The target was a DUF6555 family protein from Pseudomonas sp. HR96.

Target sequence: MSKKLYIISYHLHGQPKQFPIHTDQPLTESEAWHWAACDVGVARIPKSTRDKFEKMTKQTAGRFGITDVGYQVR

Starting antibody Fv, with its heavy chain (HC) and light chain (LC) each numbered sequentially: VH: QVQLVESGGGLIQPGGSLRLSCAVSGFTFSSAAMTWVRQAPGKGLEWVSVIFKSGLPLYADSVVGRFTISRDNSKNTLYLQMNSLRAEDTAVYYCASRDDPGLSPAYLEYWGQGTLVTVSS VL: DIQMTQSPSTLSASVGDRVTITCRASQSISDDLAWYQQKPGKAPKLLIYDADSLQSGVPSRFSGSGSGTEFTLTISSLQPDDFATYYCQQAYDLESVTFGQGTKVDIK

Structure prediction before any mutation:
């Protein structure tokens, strides 16, 4: 089982941001939005790799100025 | 040992301005959400503002447009710029934070001892 | 905004008593609730987070329960150090964090 490095990108009030995460599962769009919210600081970091992510919708994250979330395997 | 120390309070006339500071030591300031909470004399606690590690600020409706929260991570210092002060802003102002990123940033684990702001003619 | 209403506003109790304070939210906040203790002239102190999780260093006589709209703080056997004012706080809406109005616990 190999871990992958993802680069997550987003905008915070129009300012571009990016950061890396390591995971042993393919990222989903929902998870990428949650990690972006964690990077901003509005969402809790999950306790374990098996923790169920709270779904972070575009509408929920958008209230904090988070837009244009994307991710890419490195 | 965690320490949060507020300063900058005092007596000011309505319409005046003050800047509060909170000096922080004992945890990683740059990764923490930093919060201001106020308490009017003999009254309860009122959340004022938070600034997240990203620099994103949020404000209570009662202060939005008048107060500006900011942080200087190189100095481990939180600020609150208070403009257009009103009598209703009279309170002890606390800075507060939590260190564990697994907790909600709204939970306030560490508190300073407060600085008094009095807005009076 | 989510209103947090505590009851009672004040209570009198003796050392050794079991004390229960309630907090009601105007809408569901899941378990996103904290309890704080404040003594005169001092800053508040976090006791309970996530409705029922005890903060490090807080005596085990303190406990919390509830979810949704109704929550309780219980002190199983009141000690002299516990005479204080207690506040609940919702952490569900980060854009408008709110506290209850407080419950003062006085010596009988």
């Amino acid at each position: 089982m190999s871990k992958k490095l993802y680069i997550i990108s987003y905008h915070l009030h129009g300012q571009p941001k990016q950061f890396p995460i390591h995971t042993d599962q393919p990222l989903t769009e929902s998870e990428a939005w949650h990690w972006a919210a964690c990077d901003v600081g509005v969402a809790r970091i999950p306790k374990s790799t098996r923790d169920k992510f709270e779904k972070m919708t575009k509408q929920t994250a958008g209230r904090f100025g988070i837009t244009d979330v994307g991710y890419q395997v490195r | 040992q965690v320490q949060l120390v507020e300063s900058g309070g005092g007596l000011i006339q309505p319409g005046g301005s003050l800047r509060l500071s909170c000096a922080v030591s004992g945890f990683t300031f740059s990764s923490a959400a930093m919060t201001w909470v106020r308490q009017a004399p003999g009254k309860g606690l009122e959340w004022v503002s938070v600034i997240f590690k990203s620099g994103l600020p949020l404000y209570a409706d009662s202060v939005v447009g008048r107060f500006t929260i900011s942080r200087d991570n190189s100095k481990n210092t939180l600020y609150l710029q208070m403009n257009s002060l009103r009598a209703e802003d009279t309170a002890v102002y606390y800075c507060a934070s939590r260190d564990d990123p697994g907790l909600s940033p709204a939970y306030l684990e560490y508190w300073g001892q407060g600085t008094l702001v009095t807005v009076s003619s | 905004d989510i209103q947090m209403t505590q009851s009672p506003s004040t209570l009198s109790a003796s050392v050794g008593d079991r004390v229960t304070i309630t907090c009601r939210a105007s809408q569901s906040i899941s378990d996103d609730l904290a309890w704080y203790q404040q003594k005169p002239g001092k800053a508040p102190k976090l006791l309970i987070y996530d409705a029922d999780s005890l903060q490090s260093g807080v005596p085990s006589r303190f406990s919390g329960s509830g979810s949704g709209t109704e929550f309780t703080l219980t002190i199983s056997s009141l000690q002299p150090d516990d005479f204080a004012t207690y506040y609940c706080q919702q952490a569900y809406d980060l854009e408008s964090v709110t506290f209850g109005q407080g419950t003062k616990v006085d010596i009988k």

All structures and binding changes described here were predicted by computation, and none was observed experimentally.

The first mutant carried tyrosine in place of HC Ser104, and its predicted affinity was much lower than that of the starting design, the initial incumbent. This CDR-H3 serine had only grazed target Arg44, and with tyrosine the complex could not be modelled reliably. The site may have lacked room for an aromatic ring.

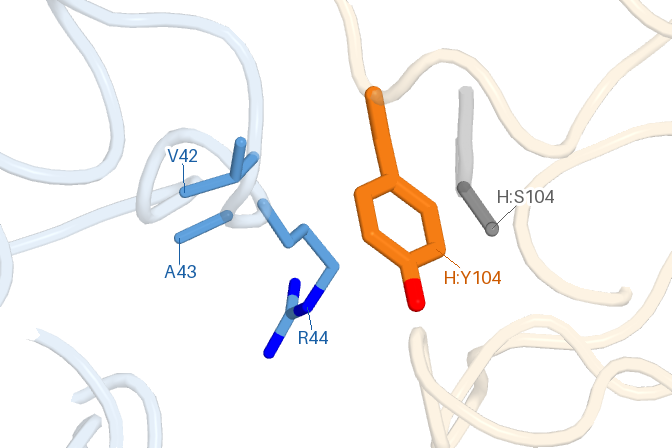
Tyrosine in place of HC Ser104 near target Val42, Ala43 and Arg44, with the old side chain gray, the new one orange and target residues blue. The close-ups each come from a single predicted structure, whose polar contacts are dashed; the text counts only contacts that most of the models share.

Leucine in place of HC Phe52, in CDR-H2, was expected to reduce affinity greatly. The phenylalanine had rested against target Gly41 and Val42, whereas the mutant had no well-defined binding mode. Glycine leaves the backbone exposed, and a flat ring probably covered it better than a branched side chain could.

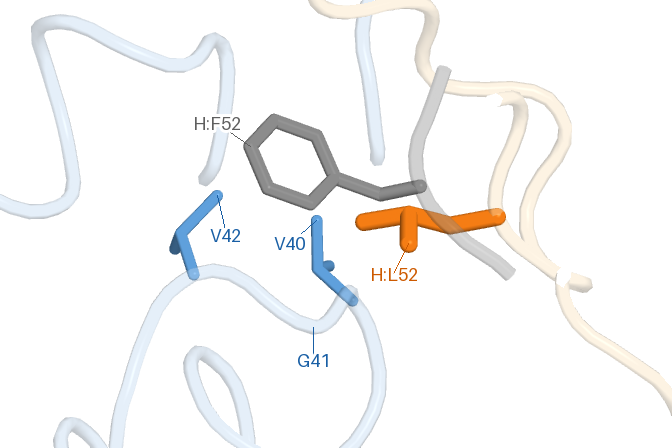
Leucine in place of HC Phe52, beside target Val40, Gly41 and Val42.

Glutamate in place of LC Asp50, in CDR-L2, left predicted affinity about the same. The aspartate had formed a salt bridge with target Arg44. The longer glutamate found no stable partner, and the bridge from LC Asp32 to that arginine also disappeared, suggesting that these pairings contributed little overall. The incumbent stayed.

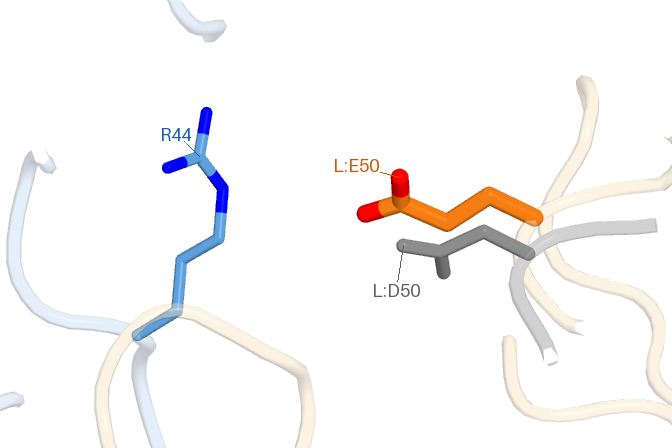
Glutamate in place of LC Asp50, with target Arg44.

With isoleucine in place of HC Phe52, predicted affinity was far lower. As with leucine, the packing on target Gly41 and Val42 gave way to an uncertain binding mode. Hydrophobicity alone seemed insufficient here, and the size or shape of the ring probably mattered.

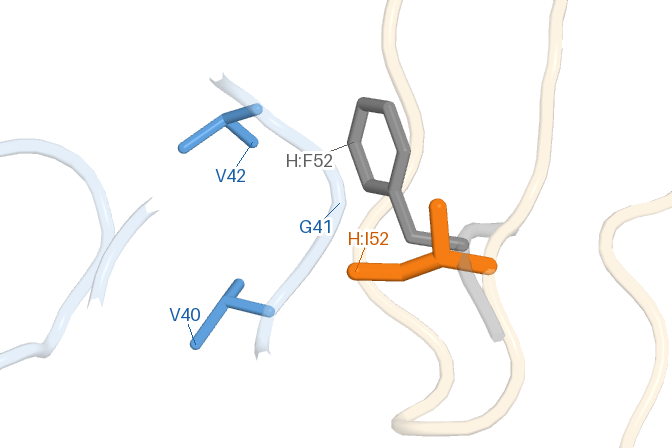
Isoleucine in place of HC Phe52, beside target Val40, Gly41 and Val42.

The next mutant combined asparagine in place of HC Leu58 with proline in place of HC Gly102, and was expected to reduce affinity sharply. The CDR-H2 leucine had packed against target Phe64, while the CDR-H3 glycine had just brushed target Arg44 and Ile45. No dependable complex emerged. A polar amide is a poor substitute in hydrophobic packing, and proline restricts the backbone, but the effects could not be separated.

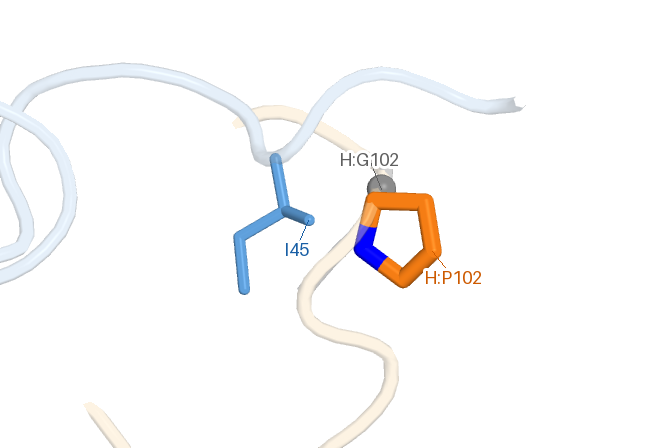
Proline in place of HC Gly102 near target Ile45, with the mutant laid onto the earlier design's pose.

Isoleucine in place of HC Leu58 gave lower predicted affinity. Leucine had lain against target Phe64, but the mutant could not be positioned with confidence. Isoleucine branches closer to the backbone, so this contact may have depended on shape as well as hydrophobicity.

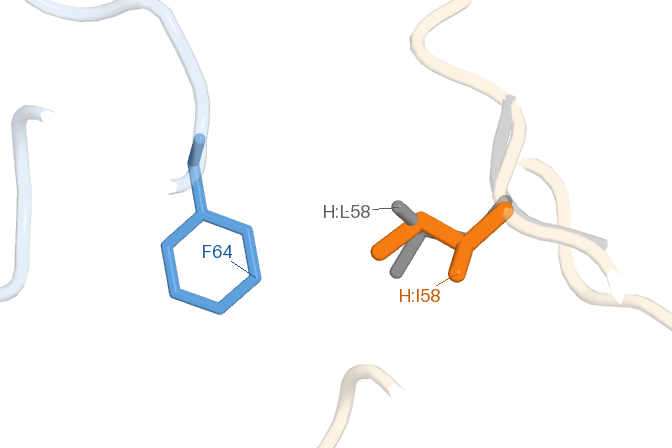
Isoleucine in place of HC Leu58, with target Phe64.

Predicted affinity was much lower with methionine in place of HC Ser54. This CDR-H2 serine had packed against target Val40 and hydrogen-bonded to its backbone through both main chain and side chain. Methionine lacks the hydroxyl and needs more space, either of which could explain why no reliable arrangement was found.

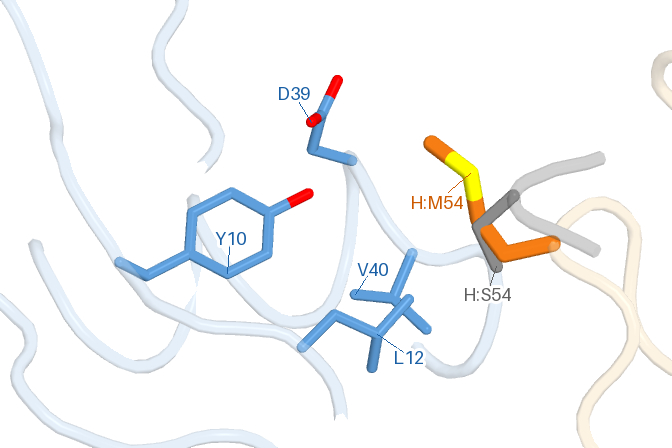
Methionine in place of HC Ser54, near target Tyr10, Leu12, Asp39 and Val40.

Aspartate in place of HC Gly102 was expected to reduce affinity substantially. Glycine had made only glancing contact with target Arg44 and Ile45, and the mutant's placement was uncertain. Despite the arginine nearby, a carboxylate may have been ill suited to the nonpolar surface of the isoleucine.

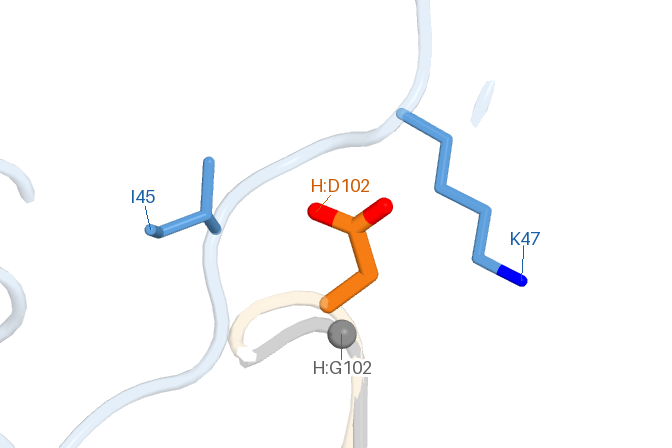
Aspartate in place of HC Gly102, near target Ile45 and Lys47.

For isoleucine in place of HC Pro101, predicted affinity was far lower. The proline had packed on target Ile45 and shared a main-chain hydrogen bond with it, while the mutant yielded no trustworthy complex. The proline ring plausibly held CDR-H3 in the shape that this backbone pairing required.

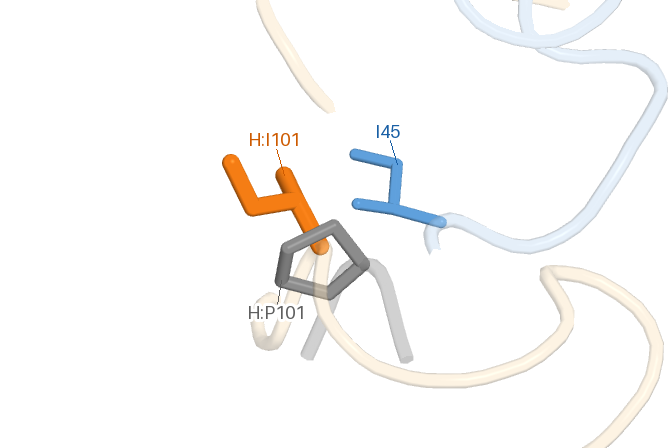
Isoleucine in place of HC Pro101, with target Ile45.

Leucine in place of LC Glu95, in CDR-L3, was expected to enhance affinity. Glutamate had formed a salt bridge with target Arg63 and touched Phe64, both in a helix. Leucine packed against both, and elsewhere HC Asp100 gained a salt bridge with target Lys47. An aromatic ring and the aliphatic stem of an arginine offer a largely nonpolar surface, which may have suited leucine better than a charge. This mutant became the incumbent.

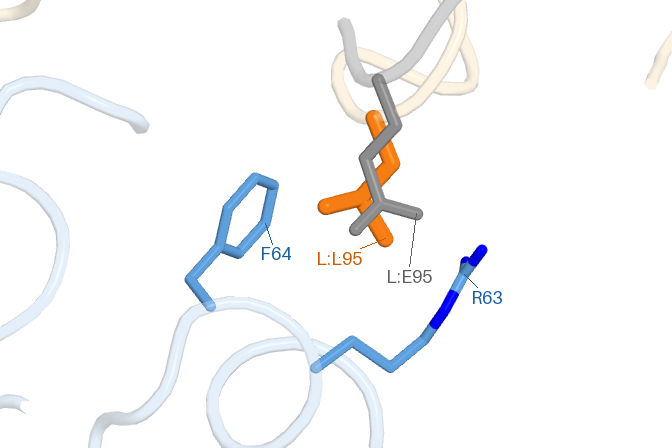
Leucine in place of LC Glu95, with target Arg63 and Phe64.

Leucine in place of LC Ser30 made essentially no difference to predicted affinity. Neither side chain at this CDR-L1 position held a persistent contact with the target, so the added hydrophobic surface apparently went unused. The replacement was not kept.

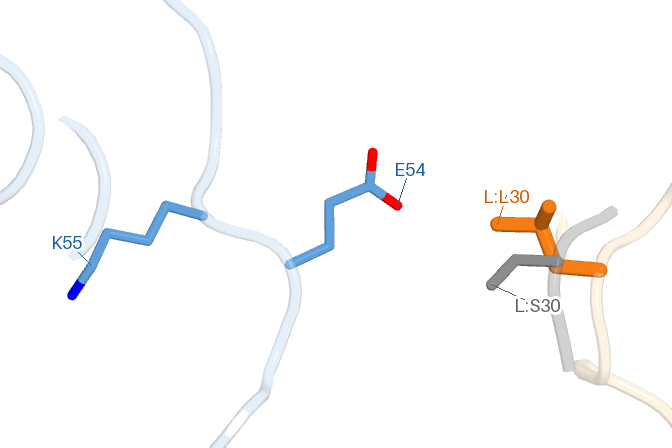
Leucine in place of LC Ser30, with target Glu54 and Lys55.

With arginine in place of LC Tyr92, predicted affinity was higher. The tyrosine in CDR-L3 had lacked a stable target partner, whereas arginine formed a salt bridge with target Glu54. Its length and positive charge probably allowed an idle position to engage this acidic loop residue. The new incumbent carried both LC Arg92 and LC Leu95.

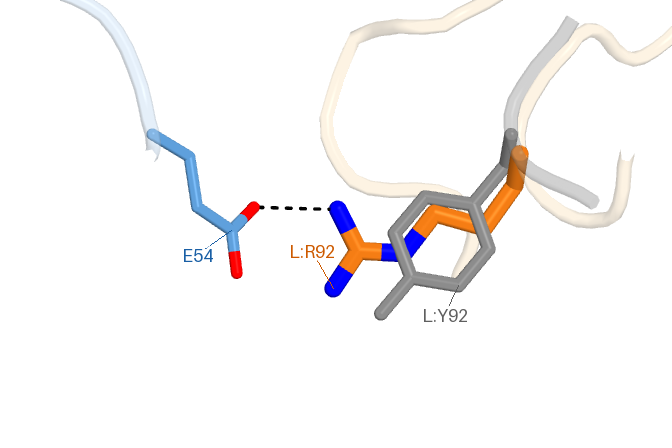
Arginine in place of LC Tyr92, with target Glu54.

Proline in place of HC Leu58 was expected to reduce affinity. The position lost its contact with target Phe64, and the rest of CDR-H2 changed partners. HC Phe52 left target Gly41 and met Phe64, while HC Leu56 picked up target His13. HC Lys53 exchanged its packing on target Asp39 and Gly41 for a salt bridge with Asp39. These new contacts apparently did not compensate for the lost ones.

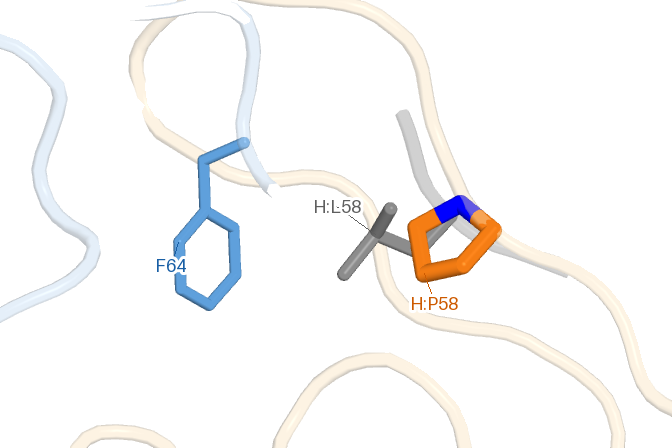
Proline in place of HC Leu58, with target Phe64.

Alanine in place of LC Asp93 lowered predicted affinity. In the incumbent, this CDR-L3 aspartate had formed a salt bridge with target Arg63, and alanine made no lasting contact. The arginine thus seemed to benefit from an acidic partner, supplied from position 93 while LC Leu95 provided packing.

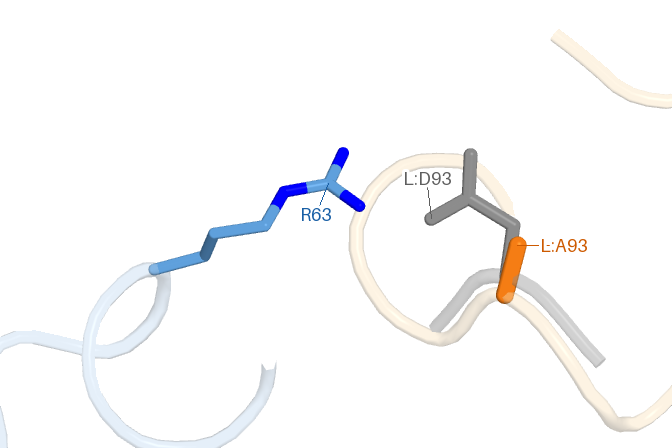
Alanine in place of LC Asp93, with target Arg63.

A mutant with asparagine in place of HC Arg98 and tyrosine in place of HC Gly102, both in CDR-H3, was expected to enhance affinity. Position 98 had no consistent target contact before or after. Glycine had only skimmed target Arg44, Ile45 and Lys47, whereas tyrosine packed against Ile45, Pro46 and Lys47. A broad ring along this loop offered a plausible explanation, although neither replacement was tried alone and an indirect effect of asparagine remained possible. Both passed into the new incumbent.

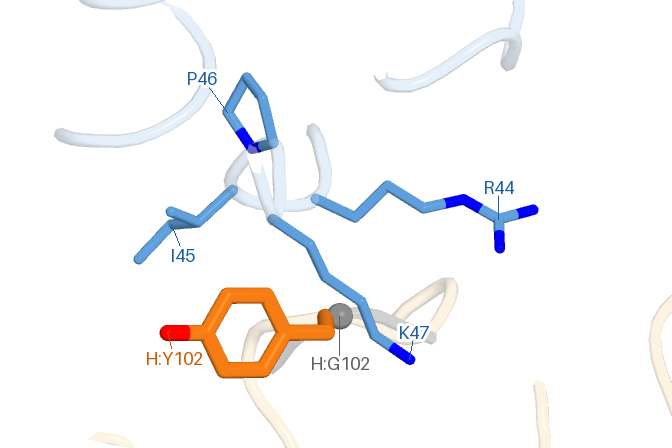
Tyrosine in place of HC Gly102, alongside target Arg44, Ile45, Pro46 and Lys47.

Predicted affinity was about unchanged with asparagine in place of HC Ser104. Like serine, asparagine only grazed target Arg44, so the site appeared to tolerate a compact polar residue, though it had not accepted tyrosine. The salt bridges from LC Asp32 and LC Asp50 to that arginine vanished, again with little apparent cost. The incumbent was retained.

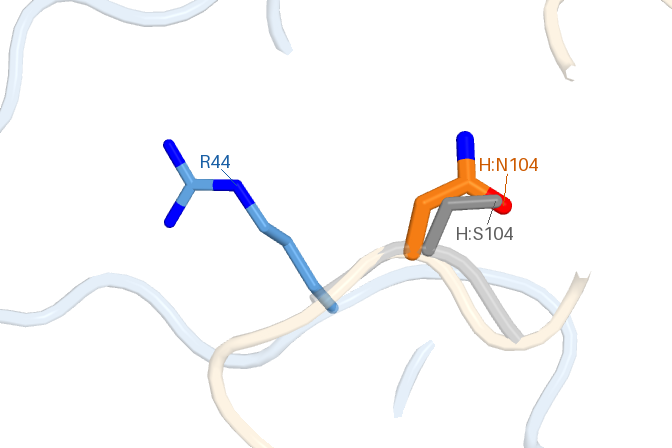
Asparagine in place of HC Ser104, with target Arg44.

Aspartate in place of HC Tyr102 gave lower predicted affinity. It still packed against target Lys47 but lost the contacts with Ile45 and Pro46. Together with the earlier aspartate mutant at this position, this suggested that covering the loop's nonpolar surface was more useful than setting a negative charge near the lysine.

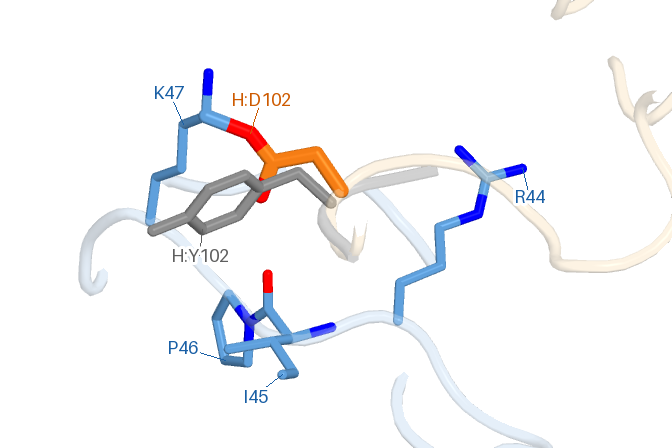
Aspartate in place of HC Tyr102, alongside target Arg44, Ile45, Pro46 and Lys47.

The best design overall therefore carried HC Asn98, HC Tyr102, LC Arg92 and LC Leu95. Its predicted affinity was much higher than that of the starting design, and its interface was modelled with confidence.

Final sequence: VH: QVQLVESGGGLIQPGGSLRLSCAVSGFTFSSAAMTWVRQAPGKGLEWVSVIFKSGLPLYADSVVGRFTISRDNSKNTLYLQMNSLRAEDTAVYYCASNDDPYLSPAYLEYWGQGTLVTVSS VL: DIQMTQSPSTLSASVGDRVTITCRASQSISDDLAWYQQKPGKAPKLLIYDADSLQSGVPSRFSGSGSGTEFTLTISSLQPDDFATYYCQQARDLLSVTFGQGTKVDIK

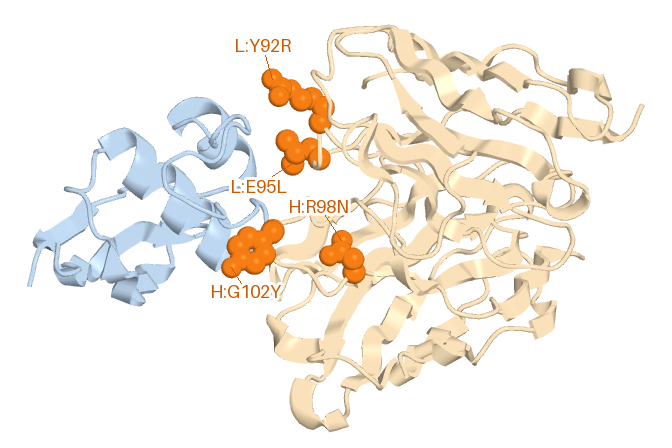
The whole final complex, with the target pale blue, the binder pale orange and side chains that differ from the start as orange spheres.

The predictions favored a binder that closely followed the target from Val40 to Lys47. Target Val40 suited a small hydrogen-bonding residue, HC Ser54, and target Gly41 and Val42 suited the aromatic ring of HC Phe52. HC Pro101 paired with the backbone of target Ile45, while HC Tyr102, introduced together with HC Asn98, covered target Ile45 through Lys47. Around target Arg63 and Phe64, the preference was for leucine at HC 58 and LC 95, with LC Asp93 answering the arginine's charge. Target Glu54 favored a long basic partner, LC Arg92, whereas the salt bridges to target Arg44 appeared dispensable.

The predictions argued against branched aliphatic residues at HC 52, methionine at HC 54, isoleucine or proline at HC 58, isoleucine at HC 101, aspartate at HC 102, a bulky ring at HC 104 and removal of the acid at LC 93.